Student: What is the target, and where is the site of interest?

Tutor: It is a polymerase beta nucleotidyltransferase domain-containing protein from the Microgenomates group. The site is mostly helical, with a few neighboring loop residues. All structures and binding effects discussed here are computed predictions, and none is measured.

Student: The target sequence is: MNINIDTKKLQDICETYDISYLGLFGSYAIGQEREDSDVDLLVDFNNTKSLLEKGRVLIELQNLFNREVDLVSRKNIKPSLKPFINNQLITLYGEK

The binder, a nanobody, starts as: QVQLVESGGGLVQAGGSLRLSCAASGYTSSIQIIGWFRQAPGKEREGVAAMTVRRGDTLYADSVKGRFTISRDKGKNTVYLQMDSLKPEDTATYYCAADTADKGTLQSMHWGQGTQVTVSS

Co-folded model of the target and the binder:
Amino acid sequence: MNINIDTKKLQDICETYDISYLGLFGSYAIGQEREDSDVDLLVDFNNTKSLLEKGRVLIELQNLFNREVDLVSRKNIKPSLKPFINNQLITLYGEK
Amino acid sequence: QVQLVESGGGLVQAGGSLRLSCAASGYTSSIQIIGWFRQAPGKEREGVAAMTVRRGDTLYADSVKGRFTISRDKGKNTVYLQMDSLKPEDTATYYCAADTADKGTLQSMHWGQGTQVTVSS
């Protein structure tokens, strides 16, 4: 993984938005990223978030990573893809 | 301050289409996210569609994906909601909402007064 982020700011974002888990997957997790690759993130929240709150989380994470972020909720992952994502998942915040 | 004014609501038959408009005025440079919520009688207000202003990322509720499209007129501070294949359950008051840049707070939301959409069967 070749990504450098402010871990204190990551923690602040996750606490502010009540994120229970944030994990990296996709090209950045397996070391196949290009400079213009999206950062694929798996997210769980402790409580239901409105669409605007989710949009705010997306903005904050894109600012943190200084890249486009693809933010995916765990419950929205197709069952056929779960083993592939779980095998490559790198925890950034919280517990799997 | 940010002011949001919705228009374009009305009565339409099931299967029909409507286009809602939200005109933003005031300190619009502070808006980071803008979108649409709806509330039917006796139900909680729910998010329908949202767009991040800088990047144009779009988010949709599952119930409207593939039927509704959020867009923006770059030359006017106007955001649109194109609603196609309308169903009676889409009947609600639709609100434009904006989240503004504000240090350290999540409560920087601004709301319009709402526009009524009624879908008859």

Numbering runs sequentially along each chain, not by an antibody scheme. What does the binder mutation A50R do in CDR2?

Tutor: That design is expected to be a weaker binder than the start. Neither can be placed reliably on the target, so contacts offer no explanation.

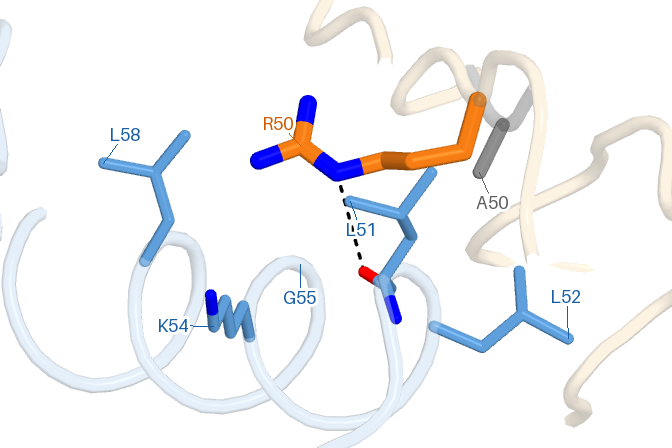
A50R near target L51, L52, K54, G55 and L58, with the old side chain gray, the new one orange and target residues blue. These views use one predicted model apiece and draw its polar contacts as dashes; some don't hold up in repeat predictions, and the text doesn't count them.

Student: What about Q32N in CDR1 with A97Y in CDR3?

Tutor: Weaker binding is expected. One side chain shortens and the other becomes aromatic, but the pose stays uncertain and their effects cannot be separated.

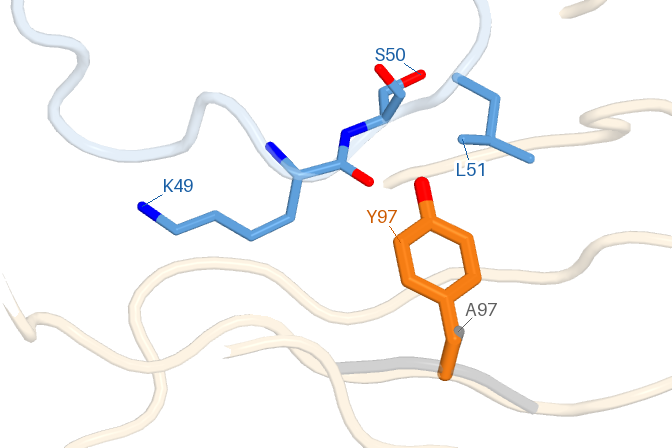
A97Y near target K49, S50 and L51, with the old binder laid onto the new pose.

Student: And I33Y in CDR1?

Tutor: This is also predicted to be a weaker binder. With no dependable placement, what the larger, aromatic side chain touches is unknown.

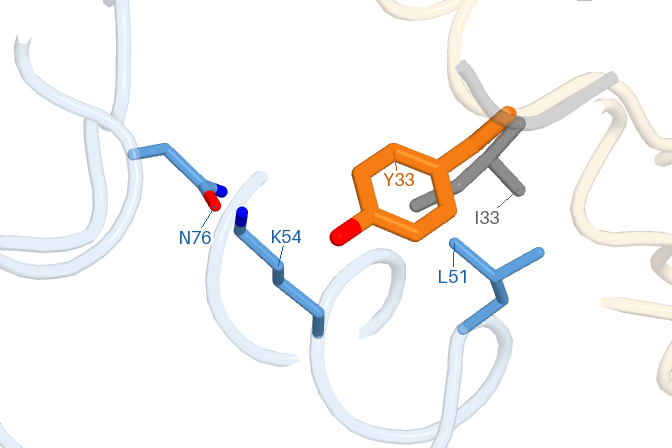
I33Y near target L51, K54 and N76, with the old binder laid onto the new pose.

Student: How do D57I in CDR2 and L106F in CDR3 fare?

Tutor: The pair is expected to weaken binding, so the start remains the current lead. Removing a charge and adding a ring leaves the pose unresolved.

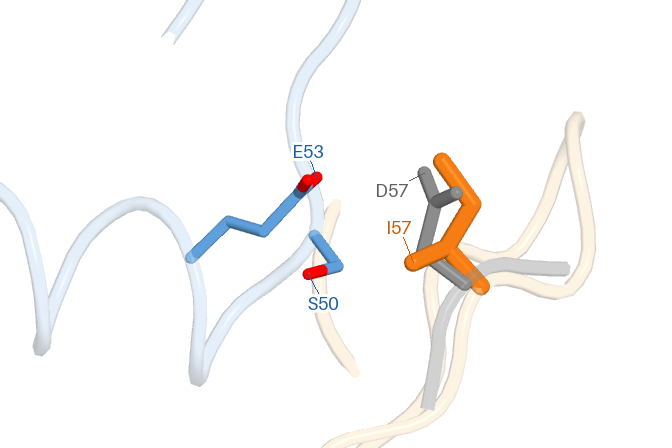
D57I near target S50 and E53, with the old binder laid onto the new pose.

Student: What happens with D57N?

Tutor: The design is expected to be a far stronger binder and becomes the current lead. A credible pose emerges, with binder N57 resting against target L58 and hydrogen bonding to target Q62 and E68. Aspartate would probably repel E68, whereas the similarly sized asparagine is neutral and can donate hydrogen bonds. Isoleucine also removes the charge but cannot supply those bonds.

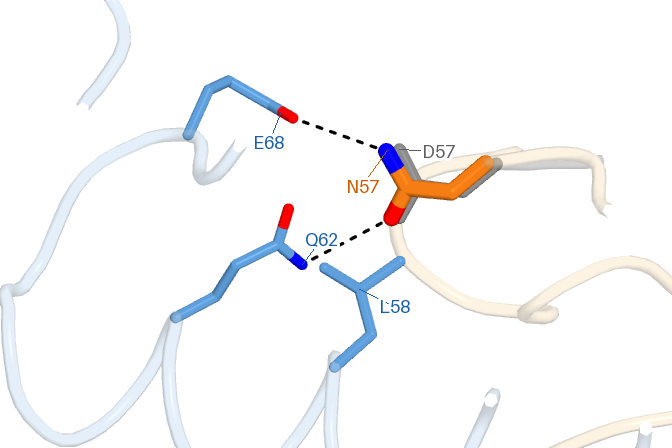
D57N with target L58, Q62 and E68.

Student: What about R55T and L59W, both in CDR2?

Tutor: They give a much weaker predicted binder, with no reliable pose. In the current lead, R55 lies against target Q62 and forms a salt bridge with target E68, while binder L59 meets target L51, K54 and G55. Threonine lacks the charge and tryptophan may crowd the helix, so either could be responsible.

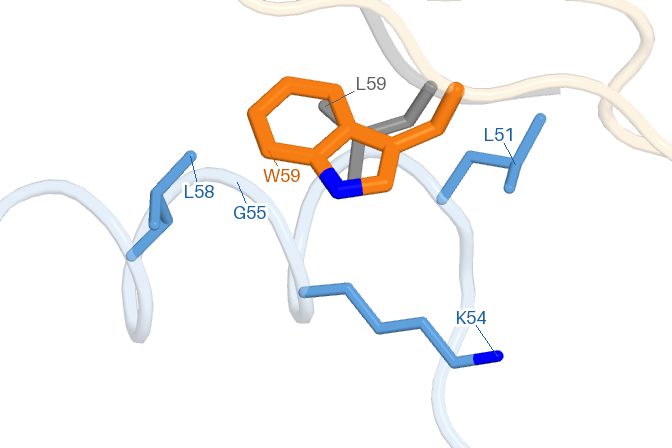
L59W with target L51, K54, G55 and L58.

Student: And A101V in CDR3?

Tutor: Expected binding is essentially unchanged, and the mutation is not kept. Alanine only grazes target R56 and valine makes no lasting contact, suggesting a peripheral position.

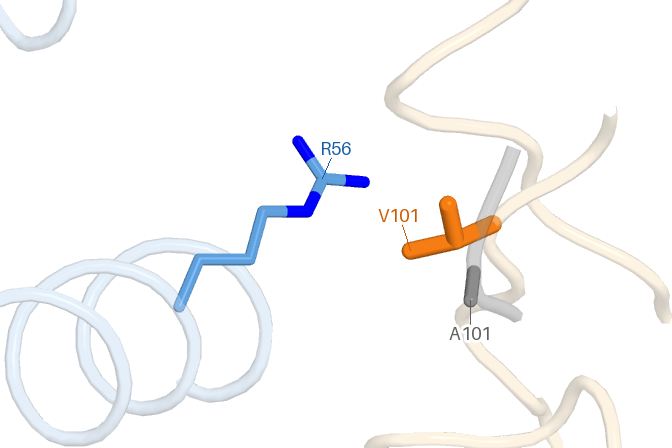
A101V with target R56.

Student: How about I33V together with D102S in CDR3?

Tutor: This is expected to be a stronger binder, and both mutations join the current lead. Binder V33 keeps isoleucine's contacts with target L52, G55 and R56 but gives up I59. Elsewhere, binder T52 gains contact with target G55 as binder L59 loses it, and binder R55 adds packing against target E68. The smaller valine may let the helix settle differently. Position 102 has no persistent contact before or after, but losing its charge could matter, so neither mutation earns sole credit.

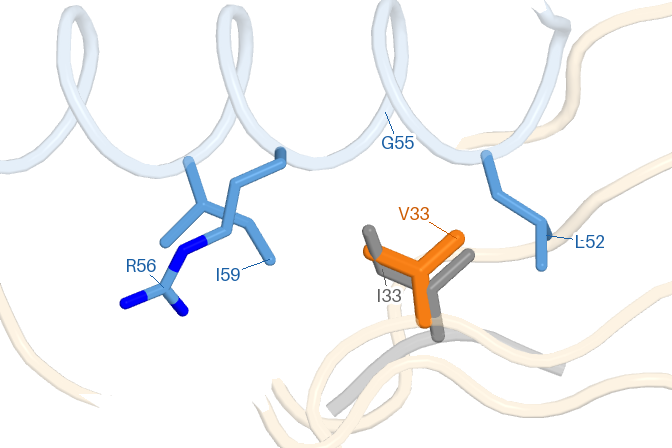
I33V with target L52, G55, R56 and I59.

Student: What do G35A in CDR1 and K103E in CDR3 do?

Tutor: A far weaker binder is expected. Alanine presses against target L52, which glycine only brushes, and binder R55 loses its packing against target E68. Neither residue at 103 engages the target consistently. The added methyl may crowd L52, or the charge reversal may act from a distance.

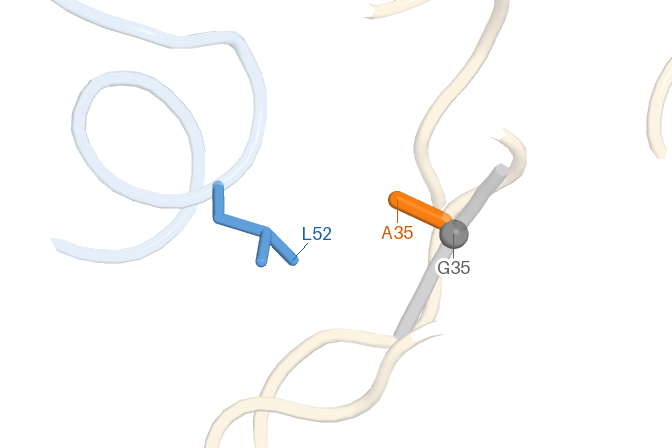
G35A with target L52.

Student: And L106F on its own?

Tutor: Predicted binding stays about level, so the current lead stands. Neither leucine nor phenylalanine maintains contact with the target here.

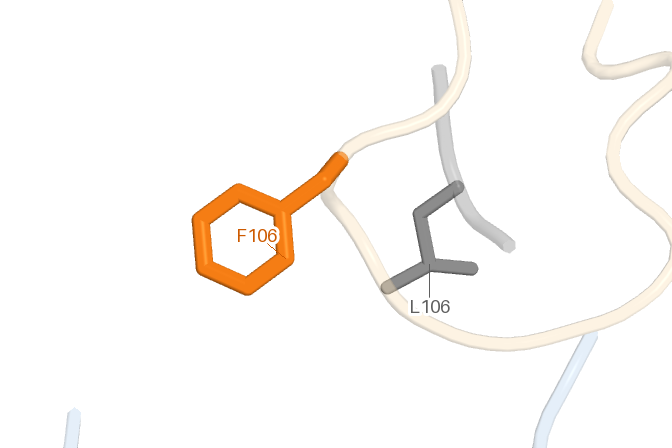
L106F, with the old binder laid onto the new pose and no target residue close enough to draw.

Student: What about R55Y with N57M?

Tutor: That design is expected to be a much weaker binder, and its placement becomes uncertain. Both original residues engage target Q62 and E68. Tyrosine cannot replace arginine's salt bridge, nor methionine asparagine's hydrogen bonds, so the pair probably dismantles a polar anchor.

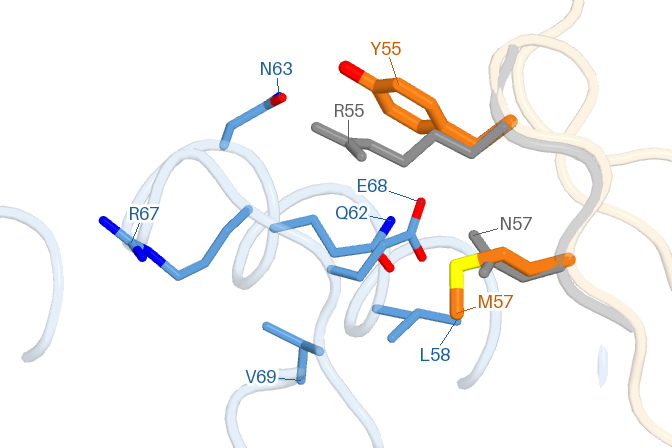
R55Y and N57M near target L58, Q62, R67 and E68, with the variant laid onto the earlier design's pose.

Student: How does A97L fare?

Tutor: Predicted binding is far weaker. Alanine and leucine both just skim target L52, so the contacts do not explain the drop. The extra bulk might disturb the binder's own packing at the base of CDR3.

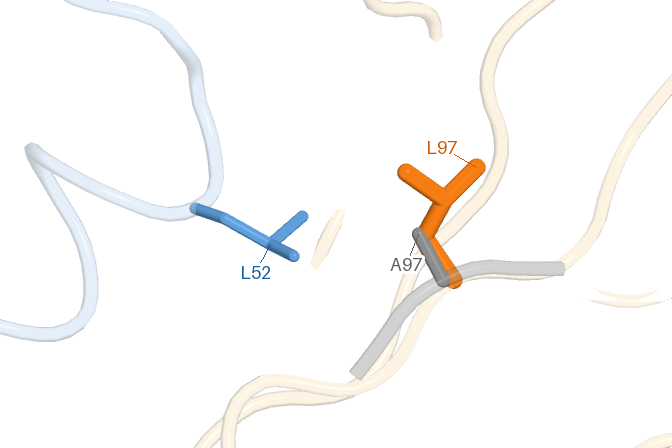
A97L with target L52.

Student: And I34R in CDR1 with L59M?

Tutor: Together they are expected to make a weaker binder. Position 34 stays at the fringe of target L52. Methionine keeps leucine's contact with target K54 and adds G55, but binder R55 no longer lies against target Q62. That loss, or a charge replacing the hydrophobic I34, could be the cost.

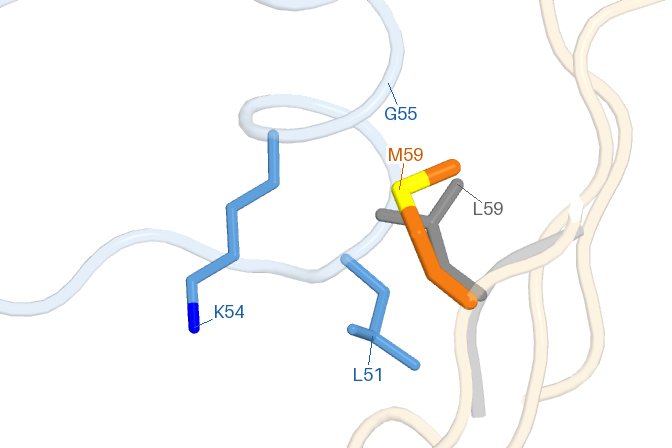
L59M with target L51, K54 and G55.

Student: What does R55H do?

Tutor: It is predicted to weaken binding. Histidine hydrogen bonds to target E68, but arginine's salt bridge and its packing against target Q62 and E68 are gone. This single mutation suggests that reach and positive charge matter here.

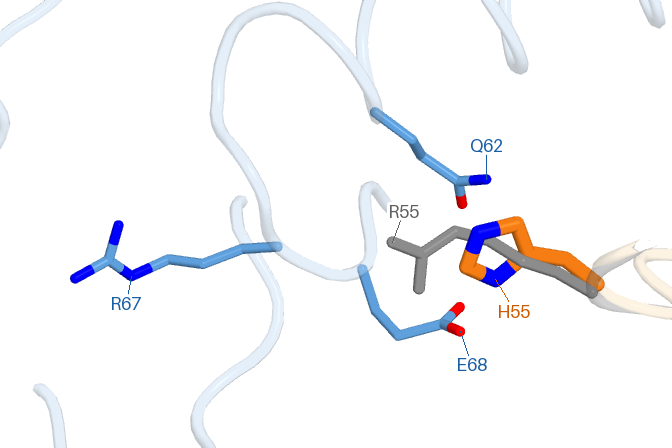
R55H with target Q62, R67 and E68.

Student: What about V33F?

Tutor: The expectation is a far weaker binder, without a trustworthy pose. Valine fits against target L52, G55 and R56, where an aromatic ring probably lacks room. The earlier I33Y result is consistent with that reading.

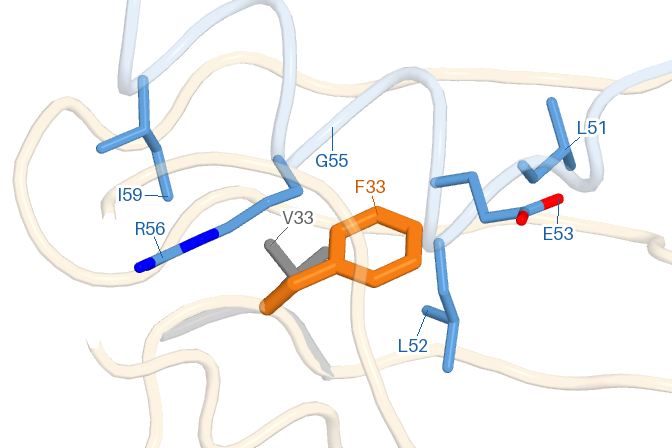
V33F near target L52, G55, R56 and I59, with the variant laid onto the earlier design's pose.

Student: And M109V in CDR3?

Tutor: This design is expected to be a stronger binder and takes over as the current lead. Both side chains sit against target L52, so contacts alone do not explain the gain. The compact, less flexible valine may simply fit that leucine better.

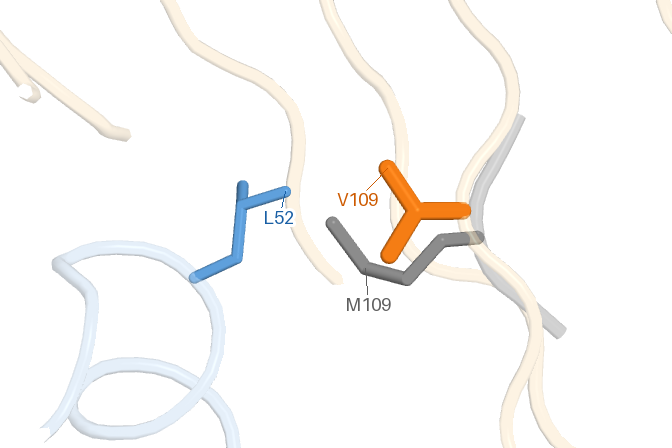
M109V with target L52.

Student: How do L59Q and A97K fare together?

Tutor: Much weaker binding is predicted, and neither is kept. Glutamine retains the contact with target K54, and lysine leans on target L52, which alanine hardly reaches. However, binder V109 loses target L52, and binder framework residue F37 loses target S50. The long, charged lysine may displace its neighbors, though glutamine could contribute too.

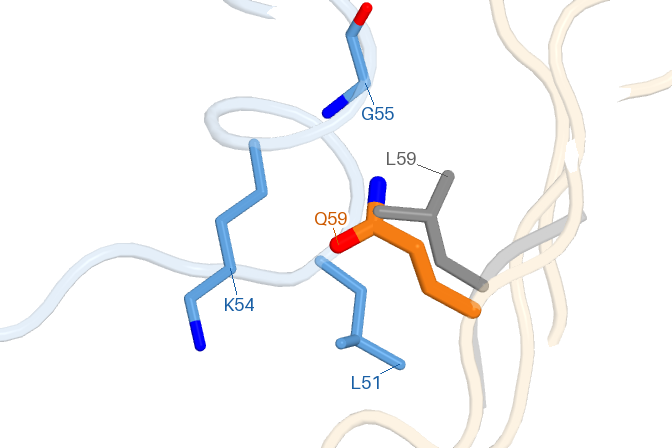
L59Q with target L51, K54 and G55.

Student: Which design is best overall?

Tutor: The one carrying I33V, D57N, D102S and M109V: QVQLVESGGGLVQAGGSLRLSCAASGYTSSIQVIGWFRQAPGKEREGVAAMTVRRGNTLYADSVKGRFTISRDKGKNTVYLQMDSLKPEDTATYYCAADTASKGTLQSVHWGQGTQVTVSS

It is expected to be a far stronger binder than the start, with moderate confidence in its modelled interface.

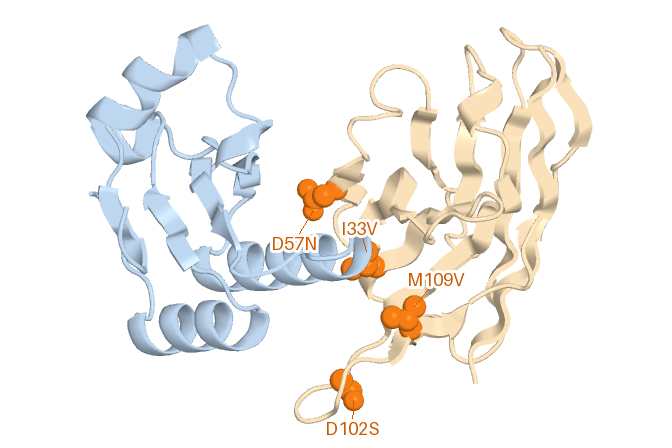
The whole final complex, with the target pale blue, the binder pale orange and side chains that differ from the start as orange spheres.

Student: So what does this target want from a binder?

Tutor: The predictions favor compact packing along the target helix beside a polar anchor. Target L52 is surrounded by binder V33, F37, D99 and V109. Binder A50 meets target L51, binder T52 covers target G55 and I59, binder L59 rests on target K54, and binder Q32 hydrogen bonds to target R56. At the anchor, target Q62 and E68 are best served by a long, positive side chain at binder position 55 and a neutral hydrogen-bonding amide at 57.

The predictions also favor valine at binder positions 33 and 109, though the evidence for 33 comes paired with D102S. They argue against an acid at 57, losing arginine at 55, aromatic rings at 33 and bulk at 97. Keeping binder G35 and L59 looks prudent, although their replacements appear only alongside other mutations.